Reworking a small helical binder for NusG, residue by residue

The target is the transcription termination/antitermination protein NusG; the sequence shown may be only one domain of it.

Target sequence: MAGMNDEGRQWYVVCTYNGHENKVKENLEKRIESMGLQDCLYNIIIPEHVETVIKDGKKINKVTNMFPGYVLVEMVMTDEAWYVVRNTSGVSGFIGSSGGGAKPFPLQKHELDPILKNMGISTSAIEIDYAVGDEVNVISGPFAGKSGTVESIDFEKETAKVLIDFLGNQTPMEIDLVALEKTF
Starting binder, the first baseline: MTEKELDEARAKRFRAHLRAYGYLSKKAKSEDEEIRRRAYEGIREVRREMIRENERLQRRYERENN

In silico complex, binder last:
């Protein structure tokens, strides 16, 4: 405690099979408890973002794993801790800067900071599958059944101006993003 | 491909993606809405590339060791 910063306690990258990240986290947490490893295995993190997705007339908040196939583990790299992690179901190994079967190198602070700073941030990002200049169909609201070209998108209002053919003229209409889909 | 070679390839690719993520996550905090939007699109593309590359390396390893 005299100025020590948990020497030997660092962040490592554990490879998993794609989609097994939560299972690996759960299994590691169980093994920490059952084997009494709280002195060497501290945090197990899956880096995630929360995104808004607008598609098919729906607005959905989605949690997305930003590093699929990987789990971050804060640990002291002892032989026991390494062996337990390496032999947990769903773990395919550790990432090391030099590779190989020996103990891996940890993440550097500048590599880790962007991951930790962005975890759990609810997003101002809205994902849509159309852009300015695309032809879109209107799927709900007063203009349902019509189509037109996207002139502009206002992500803060969550609307687009779409050039709709009205009485032979292209007229910009303000339409909610959820009411539009790309015509492919 | 040996297990060591697979580990080295995964490490190289992880660090490349982490570097791209670090750059894009800074851009995602820009005061310019268009820069933010493009940064998030970039982050999603980096994610998709990571999935494809992980699967490619795993399939190569399995093919060459079976």
């Amino acid at each position: 405690m005299a100025g020590m910063n948990d020497e030997g306690r660092q962040w490592y990258v554990v490879c998993t099979y794609n989609g097994h990240e939560n299972k690996v986290k759960e299994n590691l947490e169980k093994r920490i408890e059952s084997m009494g490893l709280q002195d060497c295995l501290y945090n197990i993190i899956i880096p995630e973002h929360v995104e808004t997705v607008i598609k098919d007339g729906k607005k959905i908040n989605k949690v997305t794993n930003m590093f699929p196939g990987y789990v971050l583990v804060e640990m002291v790299m002892t032989d026991e801790a390494w062996y337990v992690v390496r032999n947990t179901s769903g773990v395919s190994g550790f990432i090391g800067s030099s590779g190989g079967g020996a103990k891996p190198f940890p993440l550097q602070k500048h590599e880790l900071d962007p991951i930790l700073k962005n975890m759990g941030i609810s997003t101002s990002a809205i994902e849509i599958d159309y852009a300015v200049g695309d032809e879109v169909n209107v799927i709900s609201g007063p203009f349902a059944g019509k189509s037109g070209t996207v002139e502009s998108i206002d992500f803060e209002k969550e609307t687009a101006k779409v050039l709709i053919d009205f009485l032979g003229n292209q007229t910009p209409m303000e339409i909610d993003l959820v009411a539009l889909e790309k015509t492919f | 491909m040996t297990e060591k070679e697979l580990d080295e390839a995964r490490a190289k690719r992880f660090r490349a993606h982490l570097r791209a993520y670090g750059y894009l996550s800074k851009k995602a905090k820009s005061e310019d809405e268009e820069i933010r939007r493009r940064a998030y699109e970039g982050i999603r593309e980096v994610r998709r590339e990571m999935i494809r590359e992980n699967e490619r390396l795993q399939r190569r390893y399995e093919r060459e060791n079976n």

The structures described here, and every effect on binding, were computed with a structure prediction model and not measured in the laboratory.

The first variant carried a single mutation, p.Leu18Phe, in helix 1 of the binder. It was predicted to destabilize the complex, so the starting design remained the baseline. Leu18 had rested against the target's Phe67, Glu111 and Ile115, and Phe18 touched the same three residues. What changed lay nearby: the binder's Tyr21 lost its hydrogen bond and packing with the target's His49, while the binder's Tyr40 gained a hydrogen bond to Ser124. The larger aromatic ring may have fitted less comfortably in a space that suited leucine.

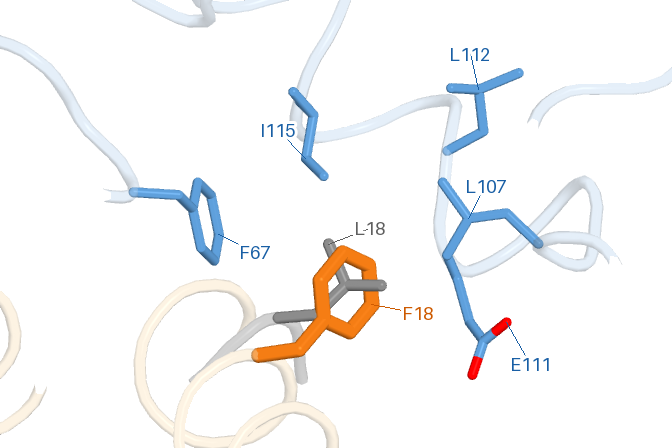
Close-up of p.Leu18Phe, with the old side chain in gray, the new one in orange and the target's Phe67, Leu107, Glu111, Leu112 and Ile115 in blue. Each close-up shows one of several predicted models, with close polar atoms joined by dashes; the text goes by what most predictions agree on, which may be fewer bonds.

Next came p.Glu33Lys/p.Arg36Leu/p.Arg47Ile, all in helix 2. This variant was predicted to destabilize the complex strongly, and the baseline stood. Glu33 and Arg36 had sat at the edge of the interface, near the target's Phe155 and Ser124. Arg47 was more engaged: it packed on Thr64 and Pro68 and hydrogen-bonded to the backbone of Asn65. The model could not place the new binder with confidence, so its contacts cannot be read. Isoleucine cannot make the side-chain hydrogen bond that Arg47 made, which may have contributed, but the three mutations were not separated.

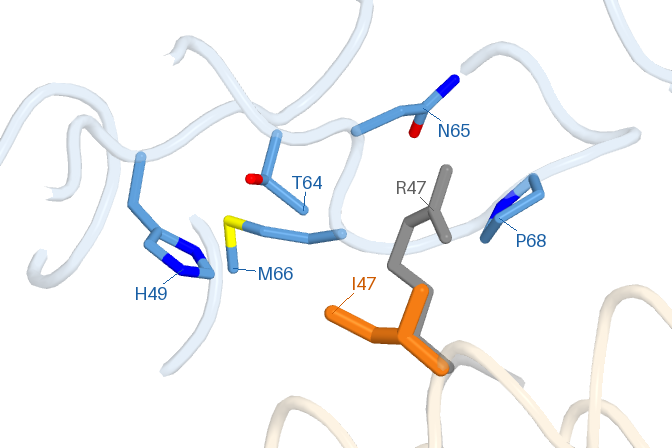
Close-up of p.Arg47Ile, with the target's His49, Thr64, Asn65, Met66 and Pro68.

The following variant combined p.Tyr21Val in helix 1 with p.Asn54Gln/p.Glu55Asp in helix 2. It too was predicted to destabilize the complex by a wide margin and was set aside. In the baseline, Tyr21 hydrogen-bonded to the target's His49 and packed on His49, Phe67, Pro114 and Asn118; Val21 reached only Phe67 and Ile115. Gln54 kept the hydrogen bond to the backbone of Pro68 but exchanged the one to Tyr70 for packing. Asp55 lost Glu55's hydrogen bond to Asn18. Smaller or differently shaped side chains probably left polar partners on the target unsatisfied, though no single mutation can be blamed.

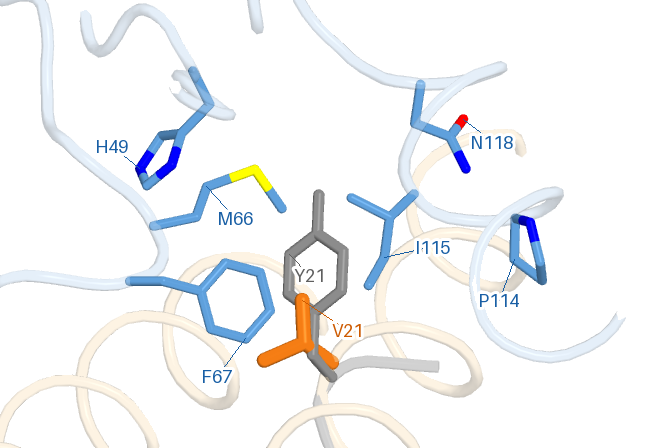
Close-up of p.Tyr21Val, with the target's His49, Met66, Phe67, Pro114, Ile115 and Asn118.

A further variant held p.Lys4Arg in helix 1 and p.Arg47Lys/p.Ile51Tyr in helix 2. It was predicted to destabilize the complex, and the baseline did not change. Yet contacts had been gained. Arg4 hydrogen-bonded to and packed on the target's Ser98, where Lys4 had made no lasting contact. Lys47 gave up the backbone of Asn65 but bonded to His49 and Thr64 and formed a salt bridge with Glu51. Tyr51 kept Ile51's packing on Pro68 and added Asn18, both by packing and through a hydrogen bond from its own backbone. These contacts do not explain the loss, a reminder that a longer list of contacts is not in itself a better interface.

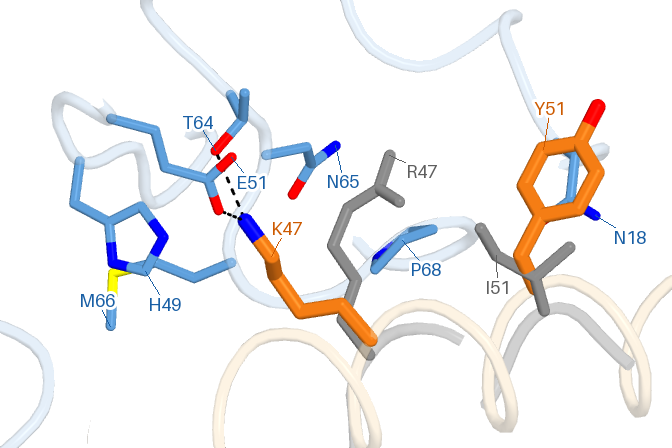
Close-up of p.Arg47Lys/p.Ile51Tyr, with the target's Asn18, His49, Glu51, Thr64, Asn65, Met66 and Pro68.

Three neighboring positions in helix 1 changed together in p.Tyr21Ile/p.Gly22Asp/p.Lys29Ala. The complex was predicted to be about as stable as before, and the baseline was retained. Ile21 lost Tyr21's contacts with the target's His49, Pro114 and Asn118, keeping Phe67 and adding Met66. Asp22 packed on Pro114, which Gly22 had only grazed, and Ala29 withdrew from the neighborhood of Lys117 and Asn118. The losses at position 21 may have been offset by the other changes, but the group does not show which.

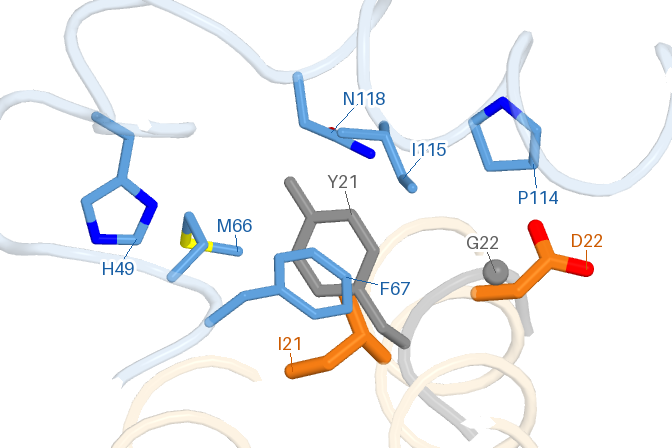
Close-up of p.Tyr21Ile/p.Gly22Asp, with the target's His49, Met66, Phe67, Pro114, Ile115 and Asn118.

Then p.Glu3Ser/p.Glu8Trp in helix 1 were joined to p.Ile51Arg in helix 2. The prediction was a strong destabilization of the complex, so nothing was carried forward. Ser3, without a charge, could not keep Glu3's salt bridge with the target's Arg86. Trp8 came only marginally near Ser97 and Ser98, a small return for so large a side chain. Arg51 still packed on Pro68, as Ile51 had, but a charged side chain is probably less at home against that nonpolar residue. Tyr21 also lost its contacts with His49. The share of each mutation is unknown.

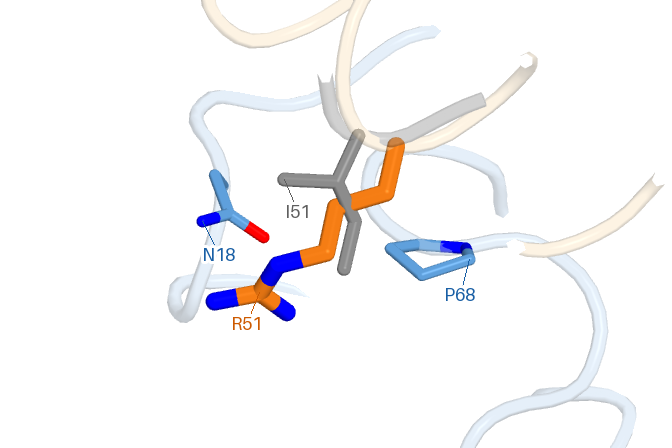
Close-up of p.Ile51Arg, with the target's Asn18 and Pro68.

Another variant brought together p.Asp7Leu/p.Tyr21Ile in helix 1 and p.Met50Tyr in helix 2. It was predicted to destabilize the complex greatly, and the baseline stayed in place. Asp7 had no steady partner at this stage, Tyr21 held His49 and its neighbors, and Met50 packed on the target's Phe67, Pro68 and Tyr70. With the mutations, the binder's placement became too uncertain for any contact to be trusted. Position 21 had already accepted isoleucine in other company without a clear penalty, so p.Tyr21Ile alone is an unlikely explanation; beyond that, the contacts are silent.

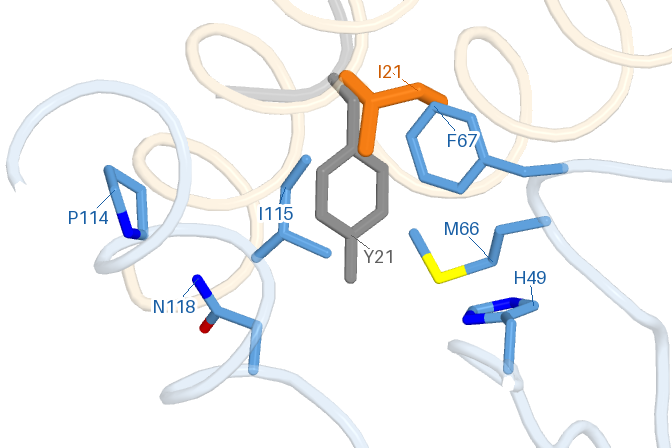
Close-up of p.Tyr21Ile, with the target's His49, Met66, Phe67, Pro114, Ile115 and Asn118.

Phenylalanine returned at position 18 in p.Leu18Phe/p.Lys29Glu/p.Ile51Val. The complex was again predicted to be strongly destabilized, and the baseline was kept. Phe18 retained Leu18's contacts and added the target's Leu107. Glu29 formed a salt bridge with Lys117, as opposite charges would allow, and Val51 still packed on Pro68. Elsewhere, Tyr21 lost His49 and Asn54 lost its hydrogen bond to the backbone of Pro68. Those losses may have contributed, but the contacts at the mutated positions do not explain the result.

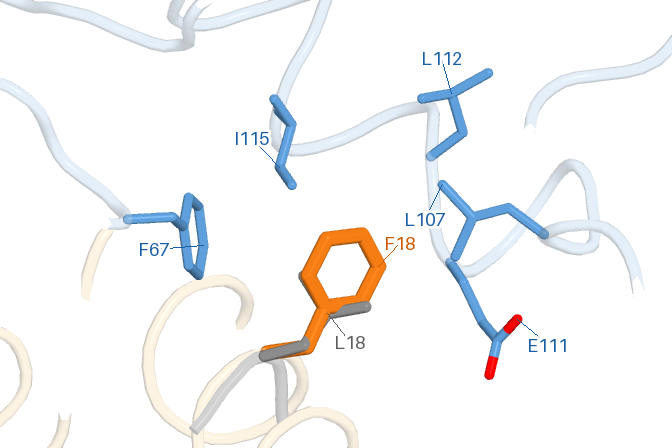
Close-up of p.Leu18Phe, with the target's Phe67, Leu107, Glu111, Leu112 and Ile115.

Charged residues were exchanged in p.Glu8Arg/p.Arg15Lys/p.Arg36Asp, the first two in helix 1 and the last in helix 2. This was predicted to be strongly destabilizing for the complex, leaving the baseline as it was. Lys15 preserved Arg15's salt bridge with the target's Glu111 and packed on it as well. Position 8 had no steady contact before or after, and Asp36 lost Arg36's slight approach to Ser124. Glu3 let go of Arg86, while Asp7 and Tyr40 picked up new packing. Nothing at the mutated positions accounts for so large a drop.

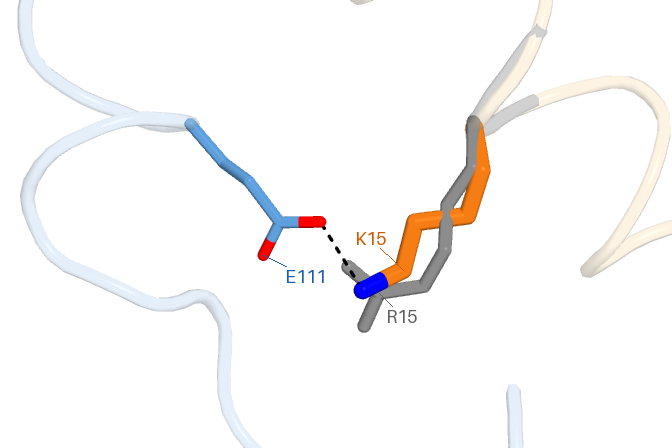
Close-up of p.Arg15Lys, with the old binder laid onto the new pose and the target's Glu111 shown.

The next combination was p.Leu18Phe/p.Tyr21His in helix 1 with p.Ile43Leu in helix 2. It was predicted to destabilize the complex, and the baseline was unchanged. Phe18 kept the same partners as Leu18. His21 packed on the target's Met66 and Phe67 but lost Tyr21's contacts with His49, Pro114 and Asn118. Leu43, though as nonpolar as isoleucine, no longer held His49 and Met66. A weaker grip around His49 is a plausible contributor, with the three mutations still entangled.

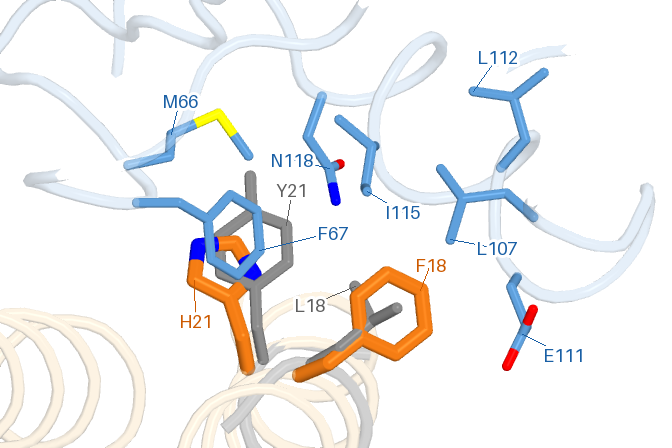
Close-up of p.Tyr21His/p.Leu18Phe, with the target's Met66, Phe67, Leu107, Glu111, Leu112, Ile115 and Asn118.

A single mutation followed: p.His17Gly, in the middle of helix 1. It was predicted to stabilize the complex, and this variant became the new baseline. His17 had made no lasting contact, and Gly17 merely brushed the target's Phe67. The larger changes were at other positions. Arg10 left Ser92, hydrogen-bonded to the backbone of Gly69, packed on Tyr70 and bonded to Tyr70 through its own backbone. Tyr21, meanwhile, lost His49. Removing a bulky side chain that contributed little may have given helix 1 room to settle more favorably.

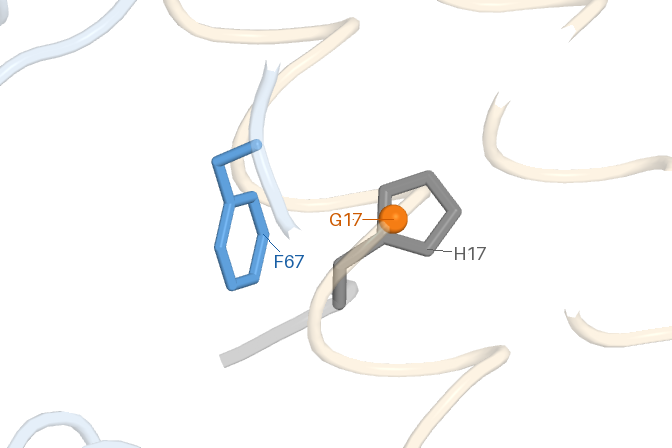
Close-up of p.His17Gly, with the target's Phe67.

On this new baseline, p.Leu18Phe was made alone once more. It was predicted to destabilize the complex strongly, so the glycine-17 design remained the baseline. Phe18 kept the target's Phe67, Glu111 and Ile115 and even added Pro114. As before, the contacts do not show a loss; the extra bulk of the ring is the likeliest reason, and here no other mutation shares the blame.

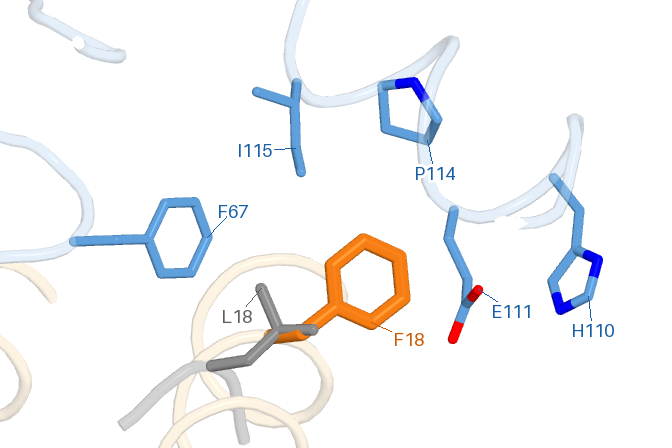
Close-up of p.Leu18Phe, with the target's Phe67, His110, Glu111, Pro114 and Ile115.

Larger side chains came in at three positions with p.Leu18Phe/p.Ser25Leu in helix 1 and p.Arg47Tyr in helix 2. The complex was predicted to be much less stable, and the baseline held. The binder settled in a shifted pose. Phe18 touched more of the target, adding Leu72, Leu107 and Leu112; Leu25 packed on Pro114, Ile115 and Asn118, where Ser25 had no steady contact; and Tyr47 packed on Thr64, Asn65 and Met66. Against this, Glu3 lost its salt bridge with Arg86 and Arg10 lost contacts with Cys15 and the backbone of Gly69. The added bulk may have forced the shift, at a net cost.

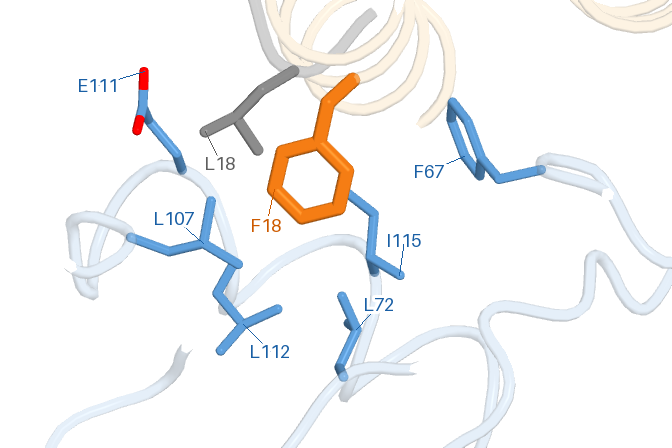
Close-up of p.Leu18Phe, with the target's Phe67, Leu72, Leu107, Glu111, Leu112 and Ile115.

Helix 1 alone was altered in p.Arg10Lys/p.Arg15Glu/p.Leu18Val. This variant was predicted to destabilize the complex severely and was not carried forward. Lys10 kept packing on the target's Cys15 and its own backbone's hydrogen bond to Tyr70, but lost the side-chain bonds to the backbone of Thr16 and Gly69. Val18, smaller than leucine, no longer reached Glu111. Glu15 lost the salt bridge with Glu111; placing a negative charge near another is a likely part of the problem, though the variant does not isolate it.

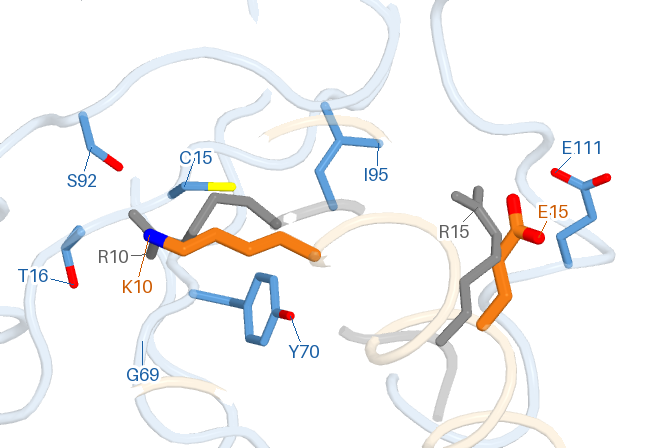
Close-up of p.Arg10Lys/p.Arg15Glu, with the target's Cys15, Thr16, Gly69, Tyr70, Ser92, Ile95 and Glu111.

Both helices changed in p.Arg10Leu/p.Tyr40Glu/p.Met50Phe. This variant was predicted to stabilize the complex and replaced the baseline. The pose shifted. Leu10 gave up Arg10's polar contacts and packed on the target's Ile95, a nonpolar match that may have helped. Glu40 left Ser124 and Ala125 for a hydrogen bond to His49, although it also lay close to Glu51, a like charge. Phe50 packed on Phe67 and Tyr70, aromatic against aromatic. Asp7 gained the backbone of Ser98 and packing on Gly96, and Tyr21 regained its hydrogen bond to His49, while Glu3 lost Arg86. The gain belongs to the group, not to any one mutation.

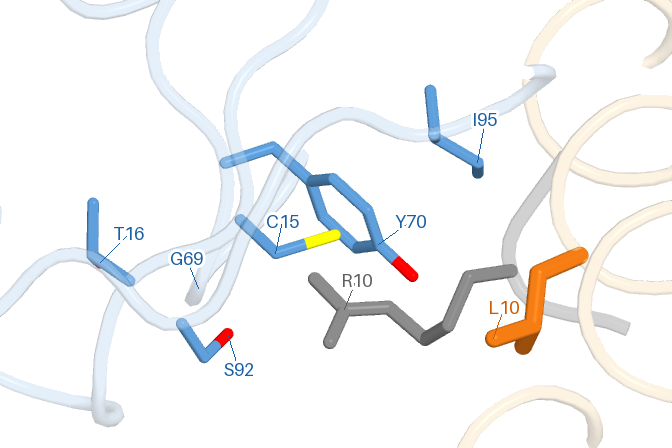
Close-up of p.Arg10Leu, with the target's Cys15, Thr16, Gly69, Tyr70, Ser92 and Ile95.

From that baseline, p.Tyr21Pro in helix 1 was combined with p.Arg47Lys/p.Asn54Glu in helix 2. It was predicted to destabilize the complex drastically, and the baseline was retained. Tyr21 had bonded to the target's His49 and packed on His49, Met66, Pro114 and Ile115; Arg47 had held Thr64, Met66 and the backbone of Asn65; Asn54 had bonded to and packed on Tyr70. None of the replacements could be placed reliably. Proline tends to disrupt a helix, so p.Tyr21Pro is a reasonable suspect, but not a proven one.

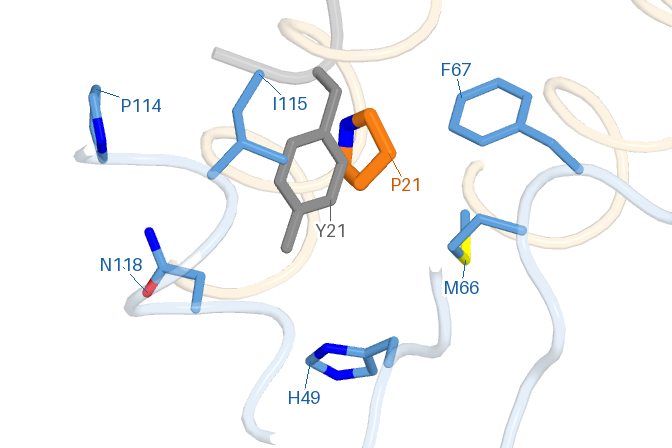
Close-up of p.Tyr21Pro, with the target's His49, Met66, Phe67, Pro114, Ile115 and Asn118.

The overall best was therefore the design carrying p.Arg10Leu/p.His17Gly/p.Tyr40Glu/p.Met50Phe relative to the start. Its complex was predicted to be far more stable than the starting one, and the model placed it with confidence.

Final binder: MTEKELDEALAKRFRAGLRAYGYLSKKAKSEDEEIRRRAEEGIREVRREFIRENERLQRRYERENN

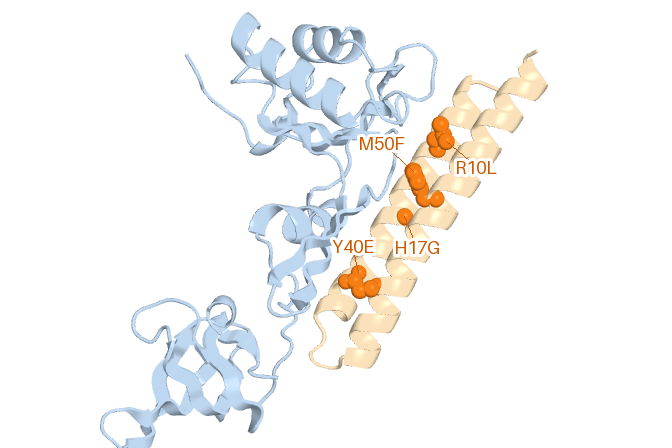
The whole final complex, with the target in pale blue, the binder in pale orange and the side chains that differ from the start as orange spheres.

What the predictions favor is a two-helix surface with a nonpolar core and polar contacts around it. At the core, the binder's Phe14, Leu18 and Phe50 meet the target's Phe67 and its neighbors. Position 18 gives the clearest lesson: leucine is favored, since phenylalanine was predicted to be harmful alone on two baselines and no group containing it did well. Valine also appeared in a losing group, but was never tested alone. At position 50, phenylalanine belonged to a winning group and tyrosine to a losing one, which hints at a nonpolar aromatic without proving it.

Toward the target's Ile95, leucine at position 10 looks suitable, and nearby Asp7 can bond to the backbone of the loop from Gly96 to Ser98. Position 15 calls for a positive charge facing Glu111. Lysine kept that salt bridge yet sat in a losing group, so arginine is the safer choice, and a negative charge there is best avoided. Glycine at position 17, the one improvement seen from a single mutation, favors keeping that spot small.

Around the target's His49, Tyr21 offers both a hydrogen bond and packing. It is not strictly required, since isoleucine was tolerated in one group, but proline is a poor risk. In helix 2, Ile43 packs on His49 and Met66, Arg44 pairs with Glu51, and Arg47 reaches the backbone of Asn65; every replacement tried at 47 was in a losing group. Glu40 can bond to His49, but its closeness to Glu51 is a possible weakness. Ile51 against Pro68 and Asn54 beside Tyr70 also look worth keeping, though their replacements were tested only in company. Above all, extra bulk or extra contacts should not be taken as improvement: several variants gained both and were still predicted to bind less well.